# Design review: a nanobody against a bacterial methylated-DNA--protein-cysteine methyltransferase

Target methyltransferase: MENFKYSYLQSPIGKLLLVRSRKGLKHIVFERNILRFFHETNSKQDCNELIEDNTALELIKQQLEEYFCEKRYRFKIQLDISVPPFYLKVMQEVLTIPYGKVRSYKEIADRINNPKAFRAVGSANANNTIPIIIPCHRVICHSGALGGYGGGLKIKKYLLKNEGVI

Starting nanobody (VHH, 120 residues): EVQLVESGGGVVQPGGSLRLSCAASGFLLYKNFNYWYRQAAGIERELIAAIIRGNNPAYVDSVKGRFTISRDNSENTMYLQMNSLRAEDTGLYYCATILRRGSKGKEMYWGQGTLVTVSS

Predicted complex (target, then binder):
């Protein structure tokens, strides 16, 4: 089994846990979820071992730092996304949302040619393993309401404000 | 033989502090993920803190900022410094680890627990 590498990044939204494989960035974990992440990962019988390696994540951390300082609007980072096919379709559409722009859950459902699936789009966003880079914070309700967010609404508001949306 | 032995529990007033210890034998703490759990009467055990390889602690929201987990590798002992204690922190505190043993399978290992009582 491949050993995954992890490192921490201090940020305006708290401590972030970054996890990568040889293929690319695999997880970004918000501070409130870090304990559960490690417990669940370490409890699985066939889990990959997590090894701290600050060098392996250095370039990814640089791009995130630049984003939080409003000096970066696009990421150039290889991603290792291992999710069910429907979730992958949603994440691929969410990746097309430009910095400073938003789309509704309904618009995402339409774009993946499944216009009745807007609740399922919400579920896919809630299971986004690489938030910020896959910008699920840019998906909001048609009404303009924020909807949910895996890191909590305080973080969603921060990211949208950082990007000039709100 | 894998053993985890907690100590340092006691009775303390609200706002007080306690330092719990977990002495490990039969394995090396620094090579593994190690946990503190607590259990209030009538409630399931609750994971509250972990210390991970490379000395990076993680906490649940209810204890973050008040509790500090640490490890002394030379003594093979981990600690839980508990500050600003509240009545809801009362409970039996366990250290735990997950180790791979034998030909397969991870097993959770527990200490016997140490009682913390926060009362006025």

The site on the target comprised a helical face (Glu31, Arg32, Ile34, Leu35, Phe38, His39, Asn42 and Ser43), the loop after it (Lys44 to Cys47, and Glu49), and neighbouring strands (Tyr6, Tyr8, Leu50 and Glu52). Numbering is sequential along each chain and follows no antibody scheme.

All structures and changes in binding were predicted by computation, and none was checked by experiment. A script chose the substitutions, making each variant from the best design so far. The starting nanobody could not be placed on the target with confidence.

## 1. I52M and N56M

Applied to the starting binder, I52M and N56M in CDR2 were predicted to be roughly neutral for binding. A branched hydrophobic residue and a polar amide both became flexible methionines, but the binder still had no reliable placement, leaving no contacts to compare. The starting design was retained.

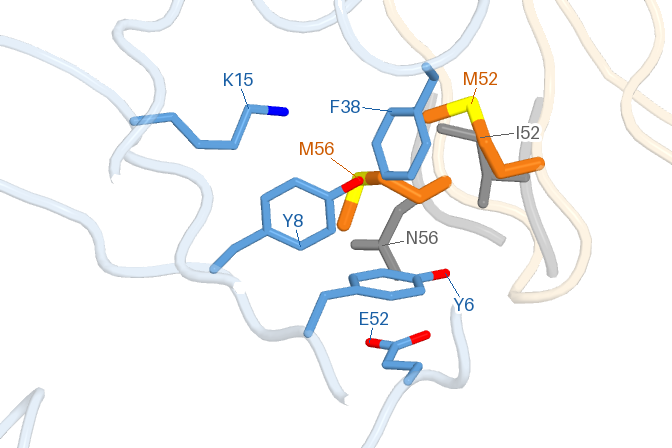
I52M and N56M, with old side chains in gray, new ones in orange, and target Tyr6, Tyr8, Lys15, Phe38 and Glu52 in blue. Throughout, dashed lines are the polar contacts of just the one model drawn; only those that persist from model to model count as bonds in the text.

## 2. G54H and G105Y

Incorporating G54H in CDR2 and G105Y in CDR3 was expected to reduce affinity, and the pair was dropped. Both replaced glycine with a ring, adding bulk and restricting the backbone. Neither design had a dependable pose, so contacts could not explain the decline.

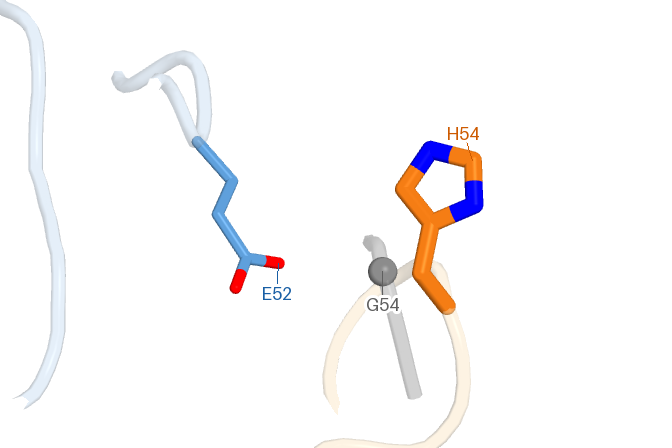
G54H shown with target Glu52.

## 3. G105R

Predicted binding after G105R in CDR3 was stronger, and this became the best design so far. The binder now took up a defined position, although its Arg105 only grazed target Gln45. So light a contact hardly explained the gain; the added charge or a change in the loop's preferred shape may have contributed.

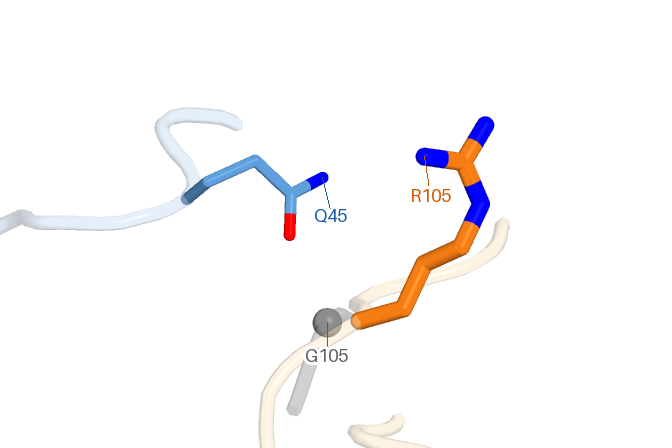
G105R shown with target Gln45.

## 4. F33W and K106Y

Modelled binding with F33W in CDR1 and K106Y in CDR3 worsened sharply, and neither was kept. Binder Phe33 had rested against target Phe38 and Asn42. Binder Lys106 had hydrogen-bonded to the backbone of target Asn42 and Lys44, while its own backbone bonded to Gln45. The variant had no reliable pose. Lysine's ammonium group suits the carbonyls exposed at a helix end, so its loss was a plausible cause, as was crowding by tryptophan.

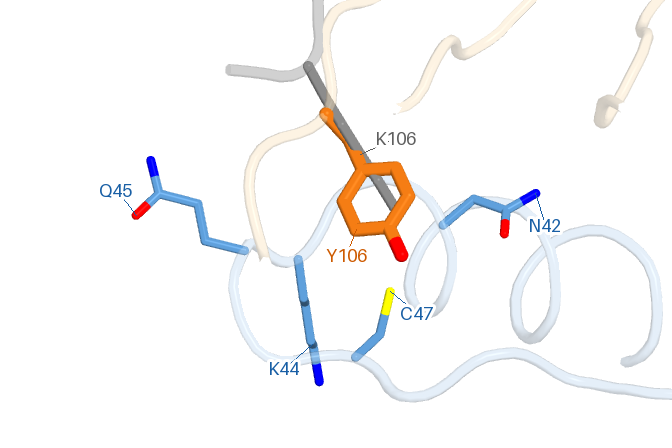
K106Y shown with target Asn42, Lys44, Gln45 and Cys47.

## 5. P57T and M108Q

P57T in CDR2 and M108Q in CDR3 were predicted to make a tighter binder, and both were carried forward. Binder Pro57 had formed a backbone hydrogen bond to target Lys15, which Thr57 only brushed. Binder Gln108, like the methionine, made marginal contact with target His39. Meanwhile, binder Asn56 gained a hydrogen bond to target Tyr6. Removing the adjacent proline may have let CDR2 resettle, but the substitutions were not tested separately.

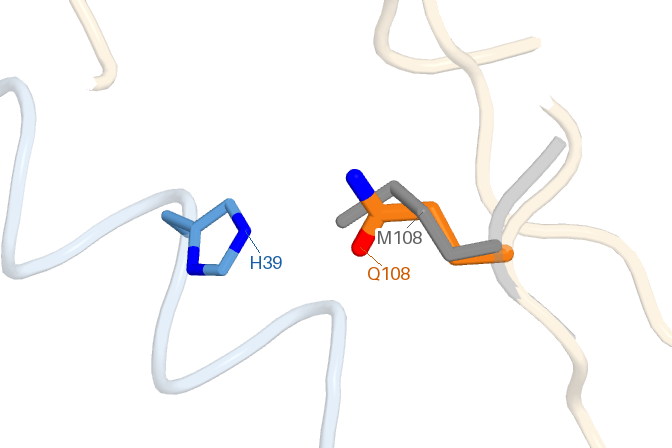
M108Q shown with target His39.

## 6. I98L

I98L in CDR3 was predicted to be detrimental to binding and was set aside. Binder Ile98 had lain against target Ser43. Leucine reached Asn42 as well, and binder Asp61 gained a salt bridge with target Arg32. These added contacts did not account for the poorer result.

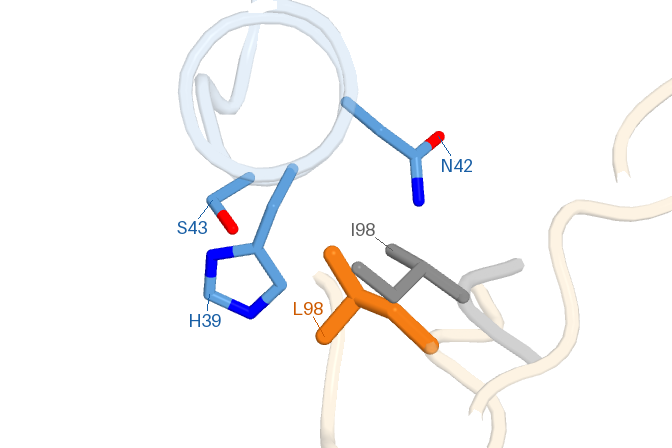
I98L shown with target His39, Asn42 and Ser43.

## 7. F33I and I52L

Incorporating F33I and I52L was expected to leave affinity about the same, so the best design so far stood. Binder Leu52 met target Phe38 as isoleucine had. Binder Ile33 kept target Asn42 but lost Phe38, and binder Asn56 lost its bond to target Tyr6. The contacts did not show why these losses cost so little.

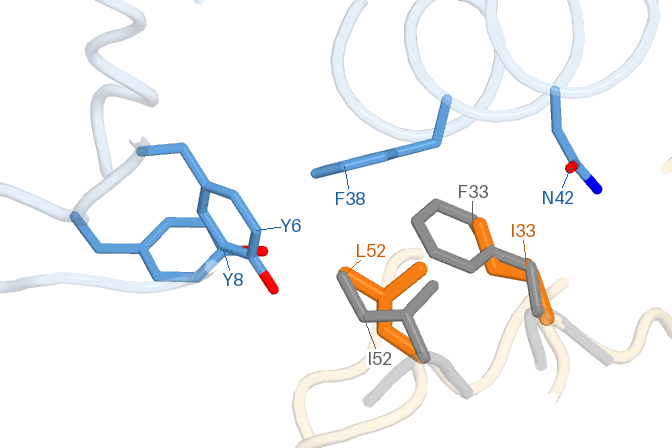
F33I and I52L shown with target Tyr6, Tyr8, Phe38 and Asn42.

## 8. F33Y

Computed binding after F33Y was stronger, and the substitution was adopted. Binder Tyr33 preserved the ring's contact with target Phe38 and Asn42 while adding a hydroxyl. The new contacts appeared in CDR2, where binder Asn56 settled against target Tyr6 and hydrogen-bonded to Tyr8. The benefit may therefore have come from a small shift in how the binder sat.

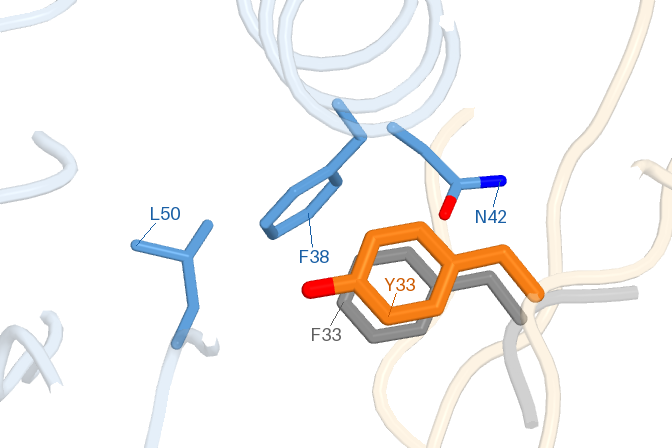
F33Y shown with target Phe38, Asn42 and Leu50.

## 9. I98K

Predicted binding with I98K worsened greatly, and isoleucine stayed. Binder Ile98 had nestled against target Ser43, whereas the lysine variant could not be placed reliably. Burying a charge against the helix was probably costly, and the earlier leucine result suggested that shape mattered here too.

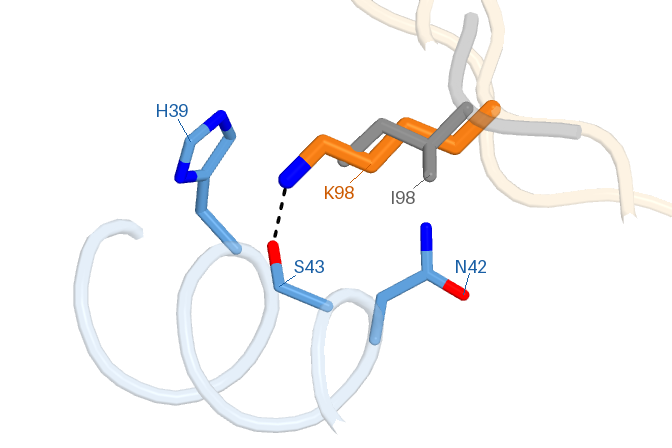
I98K shown with target His39, Asn42 and Ser43.

## 10. I52L and N56V

I52L and N56V were predicted to make a far looser binder and were discarded. Binder Ile52 had contacted target Phe38, while binder Asn56 had lain against target Tyr6 and Tyr8 and hydrogen-bonded to them and to Glu52. No dependable pose remained. Valine's side chain cannot form those bonds, a plausible explanation given that Leu52 was tolerated in variant 7, though N56V was not tested alone.

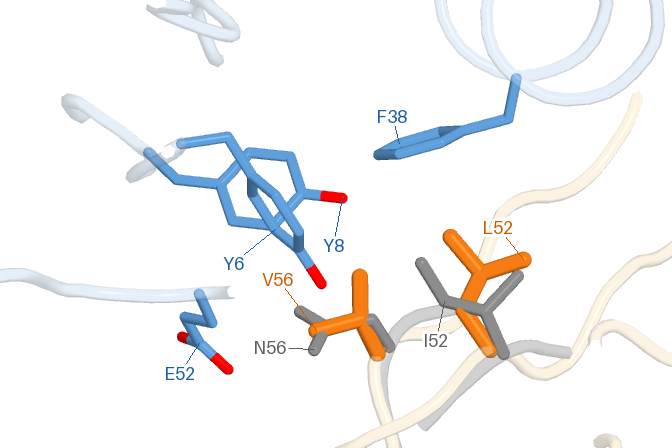
I52L and N56V shown with target Tyr6, Tyr8, Phe38 and Glu52.

## 11. R53I and K106S

Applied together, R53I in CDR2 and K106S were predicted to be severely detrimental, and neither was kept. The binder lost its defined position. Its Arg53 had only skimmed target Tyr6 and Leu50, whereas its Lys106 had bonded to target Asn42, Lys44 and Gln45. Serine was probably too short to reach the same backbone groups, although an effect of R53I could not be excluded.

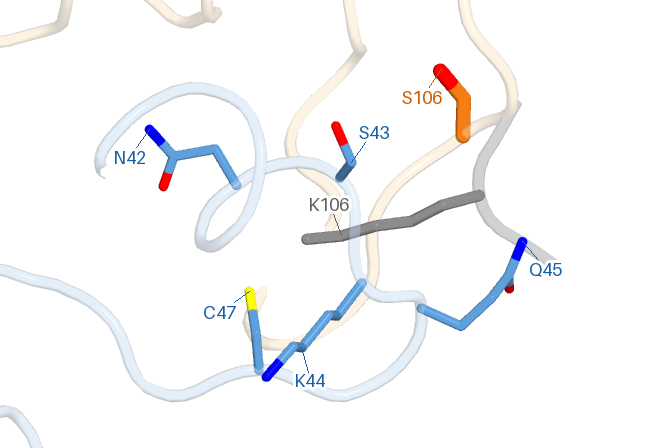
K106S shown with target Asn42, Ser43, Lys44, Gln45 and Cys47.

## 12. R53Y and Y59W

Incorporating R53Y and Y59W in CDR2 was expected to reduce affinity, and the pair was dropped. Binder Tyr53 added target Glu49 to the position's faint contacts with Tyr6 and Leu50. Binder Trp59, like the tyrosine before it, only grazed target Leu35. The new rings gained no firm packing, and binder Asn56 lost its hydrogen bond to target Tyr8, which may have contributed to the decline.

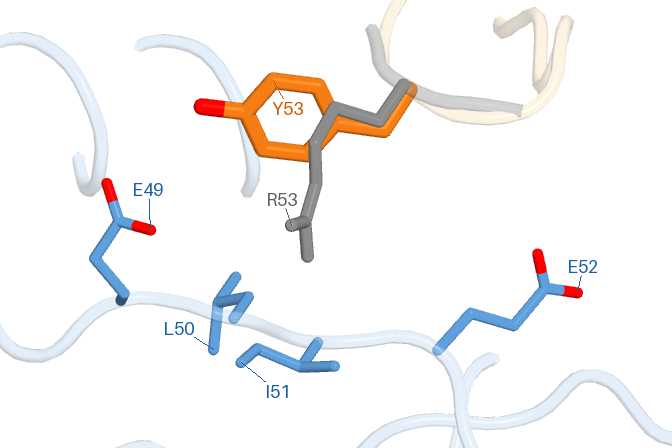
R53Y shown with target Glu49, Leu50, Ile51 and Glu52.

## 13. I52W and K106F

Modelled binding after I52W and K106F was much weaker, so the best design so far was unchanged. Binder Ile52 had sat against target Phe38, and binder Lys106 had held the target's helix end and loop; the variant had no credible placement. Tryptophan may have crowded Phe38, and phenylalanine's ring cannot replace lysine's hydrogen bonds. Either could have been responsible.

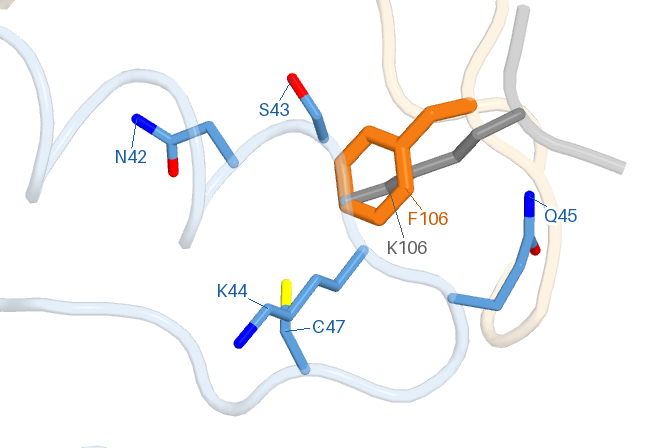
K106F shown with target Asn42, Ser43, Lys44, Gln45 and Cys47.

## 14. Y33D and R53Y

Computed binding with Y33D and R53Y worsened steeply, and both were rejected. Binder Tyr33 had covered target Phe38 and Asn42, with binder Arg53 at the fringe, and the variant lacked a reliable pose. A short, charged aspartate probably suited the Phe38 ring poorly, although the share due to R53Y was unresolved.

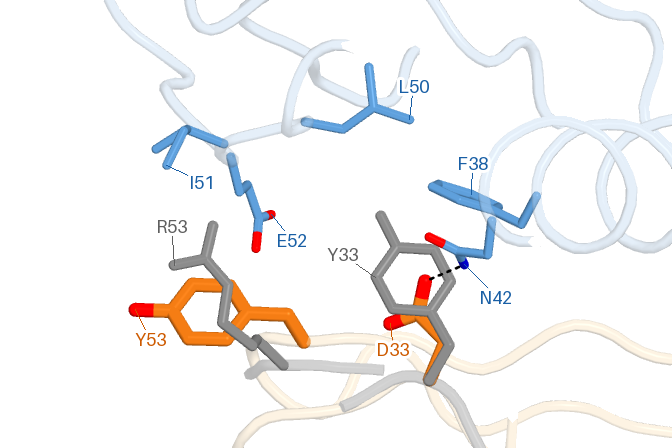
Y33D and R53Y shown with target Phe38, Asn42, Leu50, Ile51 and Glu52.

## 15. Y33L

Y33L was predicted to make a looser binder, so tyrosine stayed. Binder Leu33 still contacted target Phe38 and Asn42, but binder Asn56 lost its packing against target Tyr6 and its bond to Tyr8. These were the contacts gained with F33Y, supporting the inference that Tyr33 helped position CDR2.

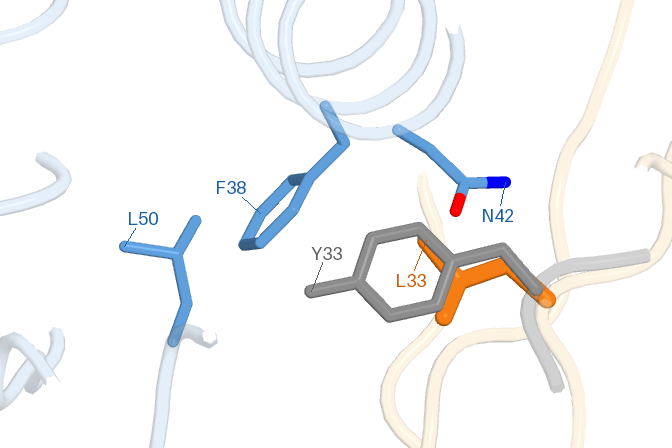
Y33L shown with target Phe38, Asn42 and Leu50.

## 16. N32Y and G54N

N32Y in CDR1 and G54N were together predicted to be beneficial for binding and were carried forward. Binder position 32 made no lasting contact before or after. Binder Asn54, unlike glycine, hydrogen-bonded to target Tyr6 and Glu52, as suits an amide that can both donate and accept. Binder Asn56 gave up its packing against target Tyr6 and its bond to Tyr8. The new bonds may have outweighed that loss, but an indirect effect of N32Y remained possible.

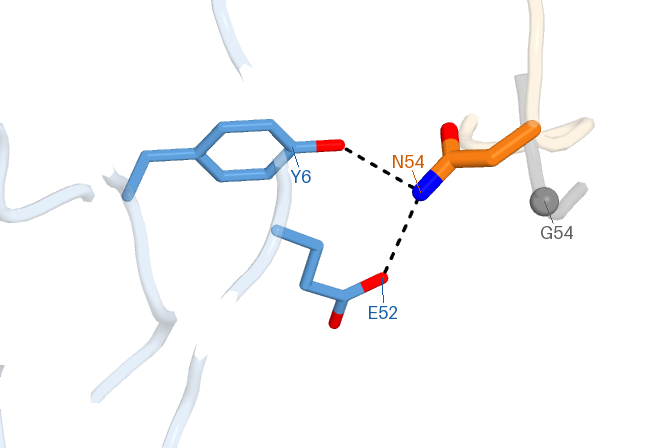
G54N shown with target Tyr6 and Glu52.

## 17. I52L and R53P

Incorporating I52L and R53P was not expected to alter affinity appreciably, and the pair was not adopted. Binder Leu52 kept contact with target Phe38. Binder Arg53 had by now formed a salt bridge with target Glu49, whereas proline made no persistent contact. Binder Ala58 lost its packing against target Ile34 and Phe38, while binder Asn56 regained its bond to target Tyr8, perhaps offsetting the losses.

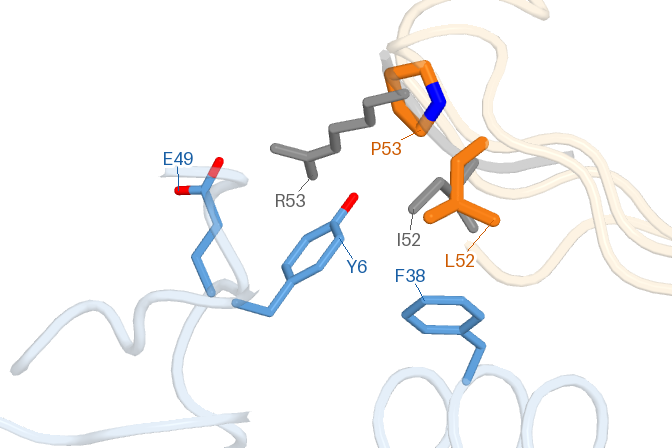
I52L and R53P shown with target Tyr6, Phe38 and Glu49.

## 18. N55G and N56D

Predicted binding after N55G and N56D in CDR2 was stronger, and both were kept. Binder position 55 had no stable contact in either form. Binder Asn56 had hydrogen-bonded to target Tyr6 and Glu52; aspartate bonded to Tyr6 and Tyr8 and still lay against Tyr8. A carboxylate accepts bonds well from tyrosine hydroxyls, which may have outweighed repulsion from nearby target Glu52. Glycine may also have eased the turn, and the two effects were not separated.

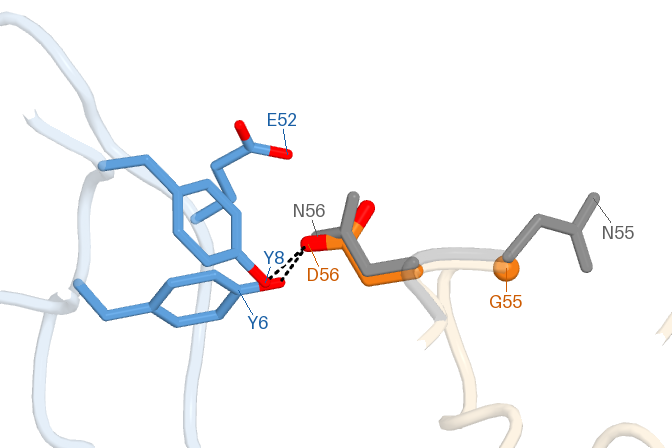
N55G and N56D shown with target Tyr6, Tyr8 and Glu52.

## The final design

Variant 18 was the best overall, combining N32Y, F33Y, G54N, N55G, N56D, P57T, G105R and M108Q. It was predicted to bind far better than the start, with a confidently modelled interface.

Final sequence: EVQLVESGGGVVQPGGSLRLSCAASGFLLYKYYNYWYRQAAGIERELIAAIIRNGDTAYVDSVKGRFTISRDNSENTMYLQMNSLRAEDTGLYYCATILRRGSKRKEQYWGQGTLVTVSS

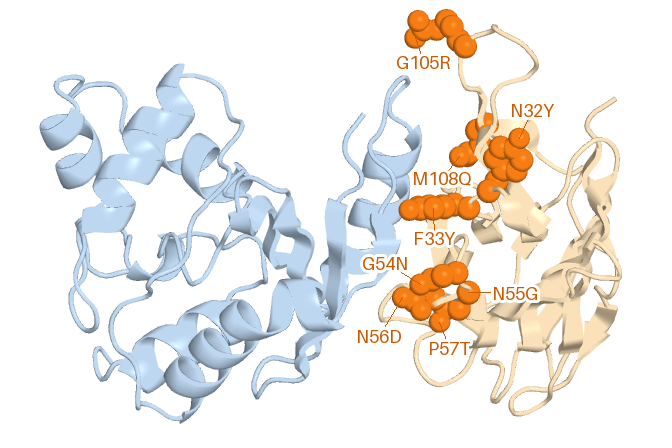
The final complex, with the target in pale blue, the binder in pale orange, and side chains that differ from the start as orange spheres.

## What this target wants from a binder

On the target's helical face, the predictions favored binder Tyr33 against Phe38 and Asn42, a medium aliphatic residue at binder position 52 against Phe38, and binder Ile98 against His39 and Ser43. Binder Tyr35, Tyr37, Leu47 and Ala58 extended this patch, and binder Asp61 and Lys64 formed salt bridges with target Arg32 and Glu31, respectively, though none of these was varied. Binder Gln108 added a hydrogen bond to target His39.

At the target's strands, the predictions favored short polar side chains, with binder Asn54 bonding to target Tyr6 and Glu52, and binder Asp56 to Tyr6 and Tyr8. At the helix end and loop, they favored binder Lys106 reaching the target backbone, with binder Arg100 and Arg105 at target Gln45.

The predictions argued against leucine at binder position 33 and leucine or lysine at 98, each tested alone. On evidence from paired substitutions only, they also disfavored tryptophan or aspartate at 33, tryptophan at 52, valine at 56, and every replacement tried for Lys106.